Fitting a helical minibinder to a DUF2520 domain-containing protein

This site on a DUF2520 domain-containing protein from Pseudomonadota mixes nonpolar side chains with exposed backbone groups and acidic residues. A binder has to cover the greasy parts while replacing the hydrogen bonds that polar groups lose when water is pushed aside. Here an 80-residue minibinder meets the site with two helices. All structures and binding outcomes below are computer predictions, not measurements.

Target sequence: MTLLVNIIGAGHLGKTIGHLLVKNKLVKIGSICNRSETSSINAIKFIGQGKYCPTINELPHADITFITTPDDLISVTCEELSKNKFIKKGSVVLHCSGSITSDALISVKERGCYVASVHPMRSFAKPELSVEQYAGTYCAIEGDKEAFPYVHSLFNSIGSITYEIDKIKKSSYHAAGVFASNYLVTLAQQALSCMKEAGVENEMAMHVITNIMRGTVSNLEKTLSPEQSLTGPIKRGDISTIMKHIESLTDVEQKHLYSTLGKATLHLTDHNTVKKDKITNALAVRDEDLLNNSIPFFKSRL

Starting binder sequence: IKLERLLFFIEMPLKRIAELREELAEVEREERRSRRRSSPYGSPYRRREYERAKRILRKQLKNAIDNLEELIEMAEEKMS

Predicted complex (target, then binder):
Amino acid sequence: MTLLVNIIGAGHLGKTIGHLLVKNKLVKIGSICNRSETSSINAIKFIGQGKYCPTINELPHADITFITTPDDLISVTCEELSKNKFIKKGSVVLHCSGSITSDALISVKERGCYVASVHPMRSFAKPELSVEQYAGTYCAIEGDKEAFPYVHSLFNSIGSITYEIDKIKKSSYHAAGVFASNYLVTLAQQALSCMKEAGVENEMAMHVITNIMRGTVSNLEKTLSPEQSLTGPIKRGDISTIMKHIESLTDVEQKHLYSTLGKATLHLTDHNTVKKDKITNALAVRDEDLLNNSIPFFKSRL
Amino acid sequence: IKLERLLFFIEMPLKRIAELREELAEVEREERRSRRRSSPYGSPYRRREYERAKRILRKQLKNAIDNLEELIEMAEEKMS
Repeated sequence: MTLLVNIIGAGHLGKTIGHLLVKNKLVKIGSICNRSETSSINAIKFIGQGKYCPTINELPHADITFITTPDDLISVTCEELSKNKFIKKGSVVLHCSGSITSDALISVKERGCYVASVHPMRSFAKPELSVEQYAGTYCAIEGDKEAFPYVHSLFNSIGSITYEIDKIKKSSYHAAGVFASNYLVTLAQQALSCMKEAGVENEMAMHVITNIMRGTVSNLEKTLSPEQSLTGPIKRGDISTIMKHIESLTDVEQKHLYSTLGKATLHLTDHNTVKKDKITNALAVRDEDLLNNSIPFFKSRL
Repeated sequence: IKLERLLFFIEMPLKRIAELREELAEVEREERRSRRRSSPYGSPYRRREYERAKRILRKQLKNAIDNLEELIEMAEEKMS
């Protein structure tokens, strides 16, 4: 007996997951329903199974239905699916958005389906590479508890590491990904700016920066504790070094970023209140620096 | 989902557990071979790669075992 899976909106993510399910011989892909026939046929070719279905209303029954459309189409797609006369109670319907909750699937839940959201924390920009690199991907799950064992089983089988999150706090979950990934890239750009100011060529600077970042991530993996992984002048309470850094930064927005990160970093330390106050004062961005980078409004009036 | 389909879902984590045990054993064999080939000044980077791979596989194994337990509990409930 083989599970039957339908996919609505098989884009890069849906194609990748579908391909892995077929490659591992875990399911039968029944129908694929994209917005266009061409897109559906391309998805079927990449996945290696499935039949084009031109409308959601005509989708045959499936044990599990993936809604992997863009986020803004999930709710509307689900409402259309809820009117399908072949849908059966106890089937599972899921989406893969990191920002929208499983509540977007309420209309099929009212038909007796179990609903869930499964978010693979990775990029799917190139499906061919995504398939190769998928194993070990962390996947956050939220939704109906009745769906969880089925969703865990399916996604673990393709190499995911599944875990459950609080649906009510999903925005906080999504923000964690932005801090850990997007803002890491932003920090690399800030470090690159400092290295280039110090006369280091772009390529060498990026080699040094990425090597340091790799070491920091390795330490975080070892300790599982940001507090135990912290080094540098704030950890040591080195006021003089902090002041020299602030003075050396030429861009006022970079000074503010350094200061804001420094205050957050201070919370990772066990310094007493007096020391924390001194460090906070050393991190302060002076009003004179702000004025020097503002529009020269006051100068023009003189 | 009917009991018959639920029993099929139980087969998935059982197969996954067997696969993960084999993958973990292979990483451990590769780690042993690497140590025998290493100079006294061998690379800490390669050691960390093996440690990371084992950590990921052990987490996947734990998840598969937990998933199996949940599915068995659901099957017991449906038989009552």

1. The first design makes two mutations in the binder's second helix, R48H and L71E. R48 only grazes target S218, while L71 rests against target P149 and Y150. Relative to the start, the pair is computed to be strongly unfavorable and is dropped. No reliable bound arrangement emerges. Putting a carboxylate against two largely nonpolar rings is a plausible cause, though R48H may contribute.

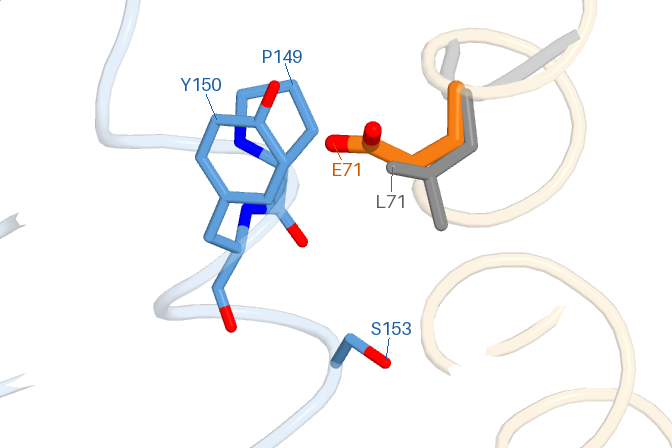
L71E is laid onto the earlier pose near target P149, Y150 and S153, with the old side chain gray, the new one orange and target residues blue. These views use one predicted model apiece and draw its polar contacts as dashes; the description keeps to bonds found in a majority of the models.

2. M74L changes a second-helix methionine that also lies against target P149 and Y150. The mutation is computed to be favorable, making this the best design so far. L74 touches only target Y150, while binder L71 now touches only target P149. Leucine may offer nonpolar contact with less flexibility to lose on binding.

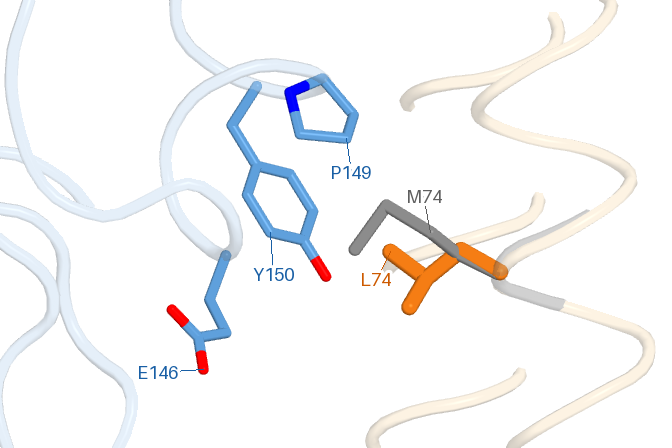
M74L is shown with target E146, P149 and Y150.

3. R48I and L71M are added next, replacing an arginine that brushes target S218 and N219 and the leucine on target P149. The computed effect is unfavorable, and neither is kept. The binder cannot be placed with confidence, so its new contacts are unknown. Position 71 may need leucine's shape, but both designs that change it also remove R48.

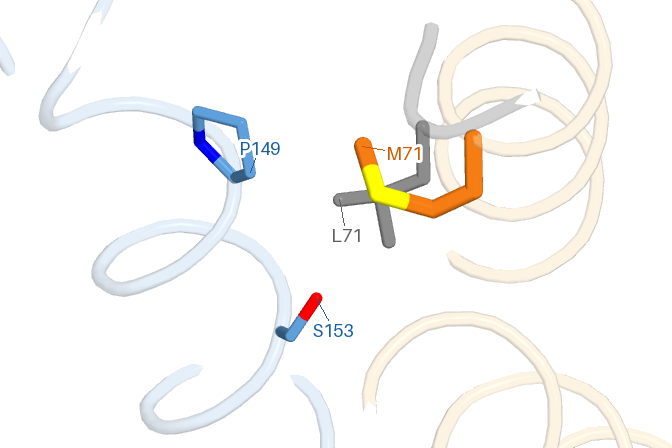
L71M is shown with target P149 and S153.

4. In the first helix, M12I alters a side chain nestled among target L3, L26 and S153. It is computed to be unfavorable, so methionine stays. I12 still meets target L26 and S153 but loses L3, as does binder F8. The shorter, branched isoleucine probably cannot span this patch.

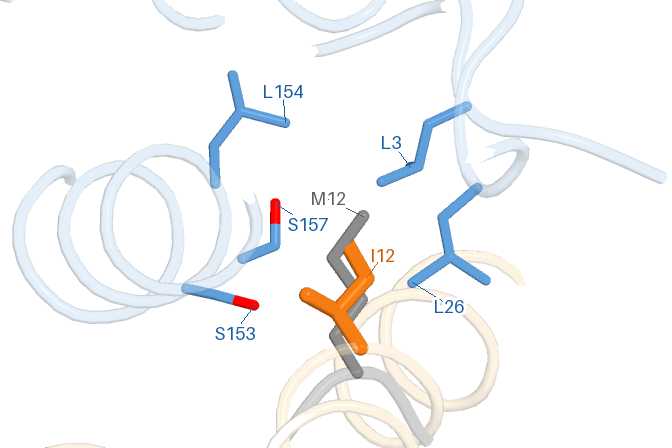
M12I is shown among target L3, L26, S153, L154 and S157.

5. E4T and N63T change one residue in each helix. E4 leans on target M1, and N63 hydrogen-bonds to the backbone of target T162, in a strand. Together they are predicted to be unfavorable and are set aside. T4 has no lasting contact, and T63 only skims target N156, I161 and T162. Binder K59 gains a hydrogen bond to target Y138, apparently too little to offset the losses.

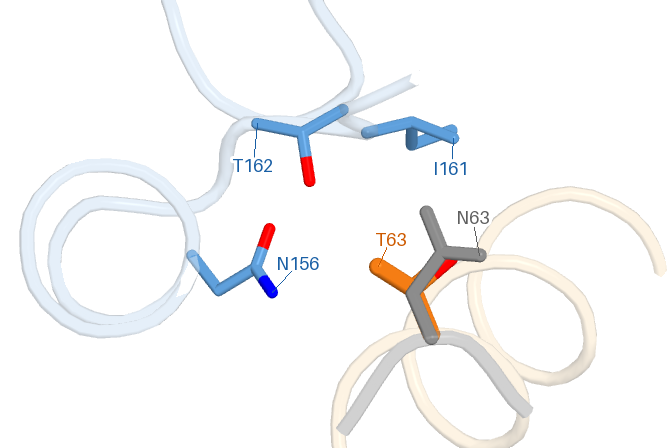
N63T is shown beside target N156, I161 and T162.

6. R16E and R55T replace two arginines. R16, in the first helix, donates a hydrogen bond to the backbone of target N156, and R55, in the second, forms a salt bridge with target E221. The calculation finds the pair unfavorable, and both arginines remain. E16 touches target N156 but cannot donate that bond, while T55 has no stable partner. Either loss, or the shift toward negative charge, could be responsible.

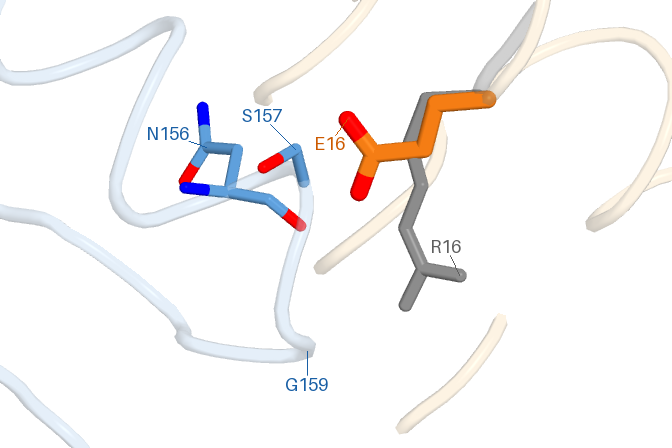
R16E is shown near target N156, S157 and G159.

7. I56M is paired with N63T. I56, in the second helix, lightly touches target G136 and I161, and N63 bonds to the target's T162 backbone. This design is computed to be strongly unfavorable and is discarded. With no dependable pose, the reason is a guess: a longer residue at 56 may crowd the target strand while threonine gives up the bond to it.

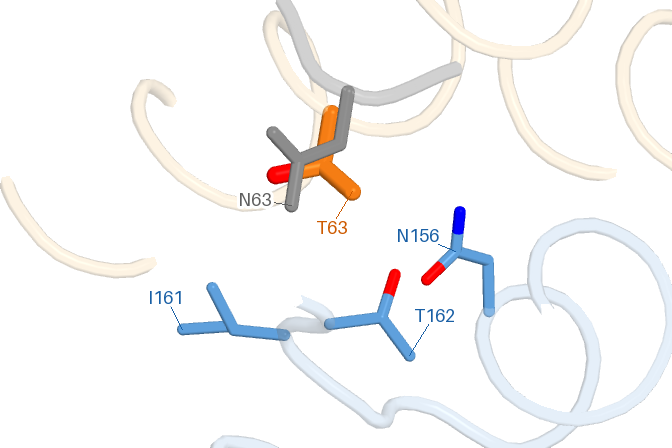
N63T is shown with target N156, I161 and T162.

8. R16E now accompanies R52I. R16 bonds to the backbone of target N156, and R52, in the second helix, pairs with target E221. The prediction is strongly unfavorable, leaving design 2 the best design so far. The bound position is uncertain. Since this fares worse than design 6, which shares R16E, the salt bridge from R52 may matter more than that from R55.

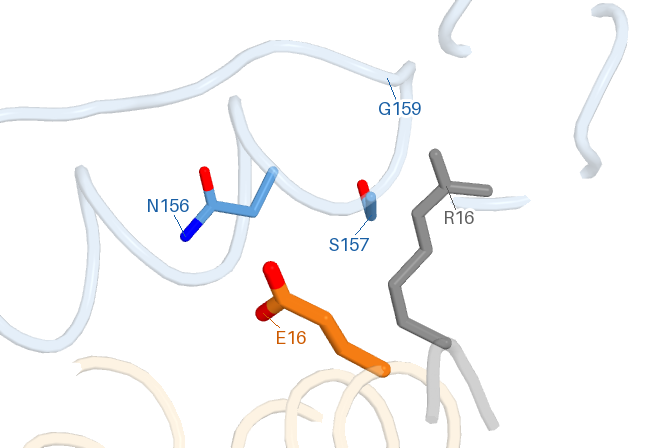
R16E is shown beside target N156, S157 and G159.

9. R55L and N67T both fall in the second helix. R55 pairs with target E221, while N67 bonds to the backbone of target P149 and S153 and lies against H152. Computed to be unfavorable, the mutations are not retained. L55 loses steady contact, and T67 stays against target H152 and S153 but trades the backbone bonds for one to N156. Asparagine's longer amide may suit this target helix better, although its effect is not isolated.

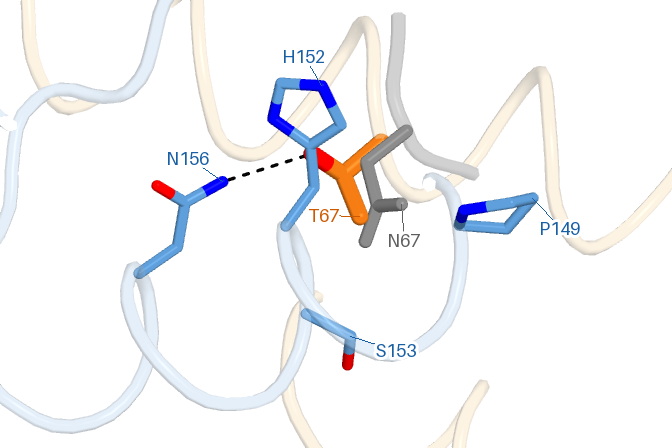
N67T is shown with target P149, H152, S153 and N156.

10. R16L and Y45N replace the arginine bonded to target N156 and a second-helix tyrosine that just reaches target R214. The pair is computed to be favorable and joins M74L in the best design so far. L16 rests on target N156, N45 makes no lasting contact, and binder L71 regains target Y150. The hydrogen bond from 16 thus appears dispensable, and leucine may cover this spot without glutamate's cost of shedding water. Y45N could also account for the gain.

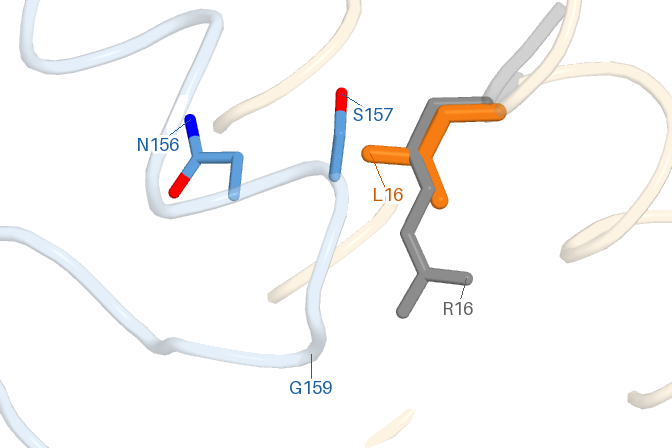
R16L is shown near target N156, S157 and G159.

11. N63S alone shortens the residue bonded to the backbone of target T162. Its computed effect is strongly unfavorable, so design 10 stands. S63 makes only glancing contact with target N156, I161 and T162, suggesting that its hydroxyl falls short of the strand in this setting.

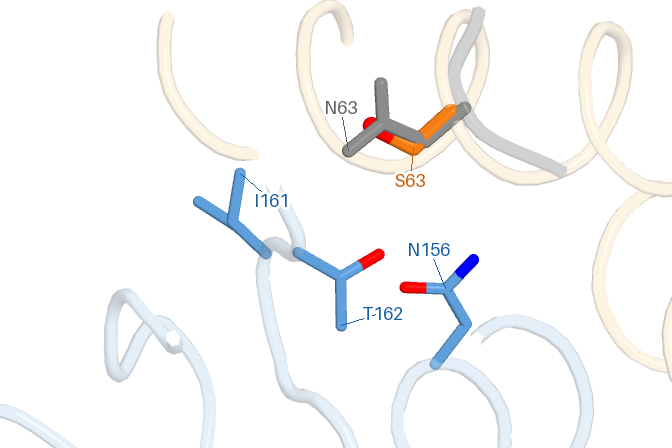
N63S is shown beside target N156, I161 and T162.

12. K59M and N63S sit a helical turn apart, where K59 lies against target I161 and N63 bonds to target T162. This combination is computed to be favorable, and both mutations carry forward. M59 stays on target I161, while S63 now touches I161 too and hydrogen-bonds to target N156 and T162, including the latter's backbone. Only K59M separates this from design 11, so methionine rescues the serine variant, perhaps by letting the helix settle closer than charged lysine does.

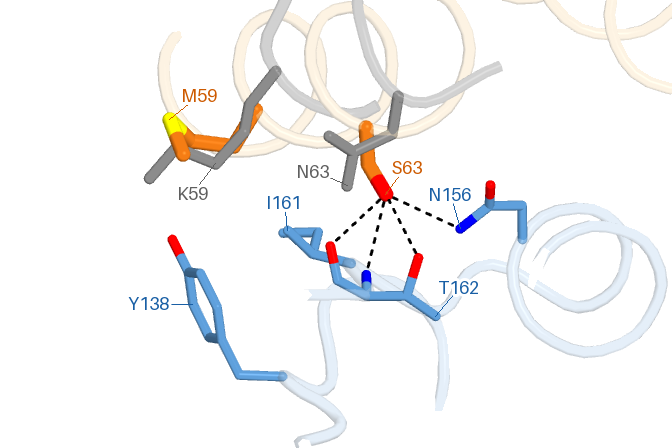
K59M and N63S are shown with target Y138, N156, I161 and T162.

13. L14R changes a first-helix residue with no regular target partner, and I56T changes one that grazes target G136 and I161. The result is predicted to be favorable and becomes the best design so far. R14 and T56 engage the target no more than their predecessors, so the contacts do not explain the gain.

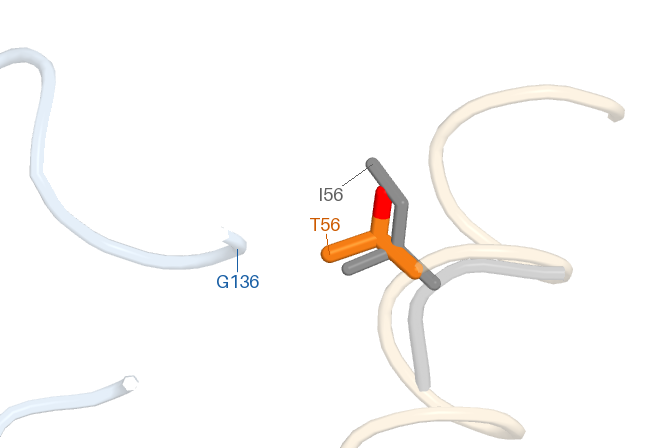
I56T is shown near target G136.

14. S39G, in a binder loop, and Y50F, in the second helix, alter residues without persistent target contact. The effect is computed to be roughly neutral, and neither is adopted. The new residues also stay off the target, which probably explains why little changes.

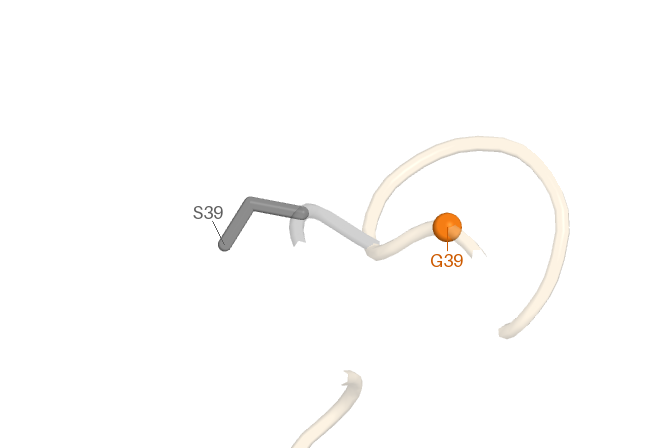
S39G is shown with the old binder laid onto the new pose and no target residue close enough to draw.

15. P13T, R55I and E73R arrive together. P13, in the first helix, brushes target S153; in the second, R55 forms its salt bridge with target E221 and E73 has no steady partner. The trio is computed to be favorable and is kept. T13 still brushes target S153, I55 and R73 make no lasting contact, and binder M12 gains target S157. Removing proline may regularize the first helix, but no single mutation can be credited. The R55 salt bridge is evidently expendable here.

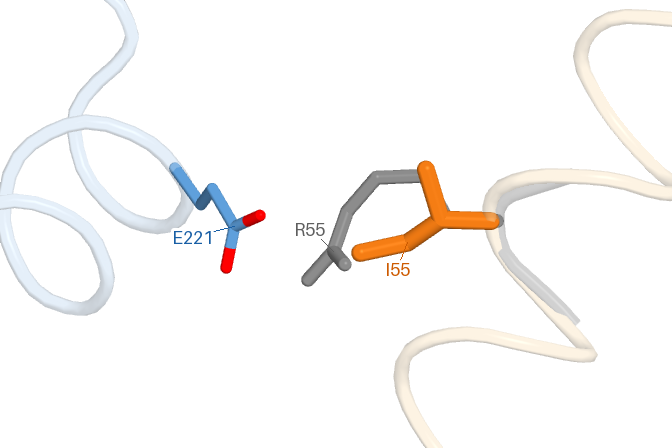
R55I is shown with target E221.

Design 15 is the best overall, carrying P13T, L14R, R16L, Y45N, R55I, I56T, K59M, N63S, E73R and M74L. Its binding is computed to be far more favorable than that of the start, and its interface is modelled with confidence.

Final binder sequence: IKLERLLFFIEMTRKLIAELREELAEVEREERRSRRRSSPYGSPNRRREYERAKITLRMQLKSAIDNLEELIRLAEEKMS

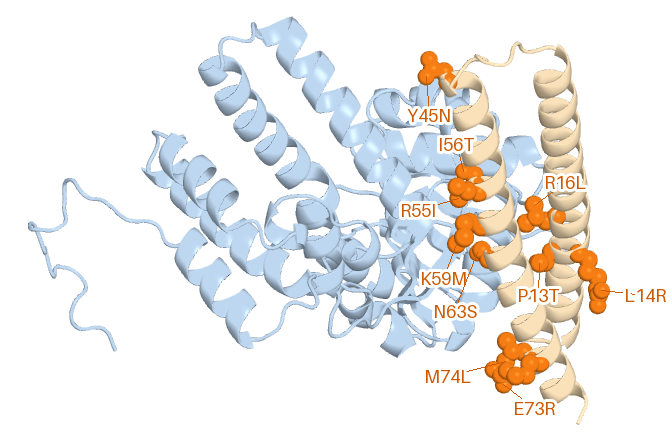
The final complex has the target in pale blue and the binder in pale orange, with side chains that differ from the start as orange spheres.

Against this target, the predictions favor nonpolar side chains arranged around neutral hydrogen-bonding ones. On the binder's first helix, aromatic F9 covers target L3, P149 and Y150, long, unbranched M12 reaches target L26 and L154, and L16 lies over target N156 and S157. Binder R5 supplies a positive charge for target D63. On the second helix, M59 covers target Y138 and I161, Q60 and S63 bond to the target backbone at G159 and T162, and N67 bonds to target S153. Leucine is the preferred residue among those tried at binder positions 71 and 74.

The predictions disfavor isoleucine at binder position 12, and serine at 63 while 59 remains lysine. Less certainly, because the mutations come in pairs, they argue against glutamate at 16, threonine at 63 or 67, and replacing R48, R52 or L71. Above all, they favor choosing residues 59 and 63 together, so that the hydrogen bond to the target's T162 backbone survives.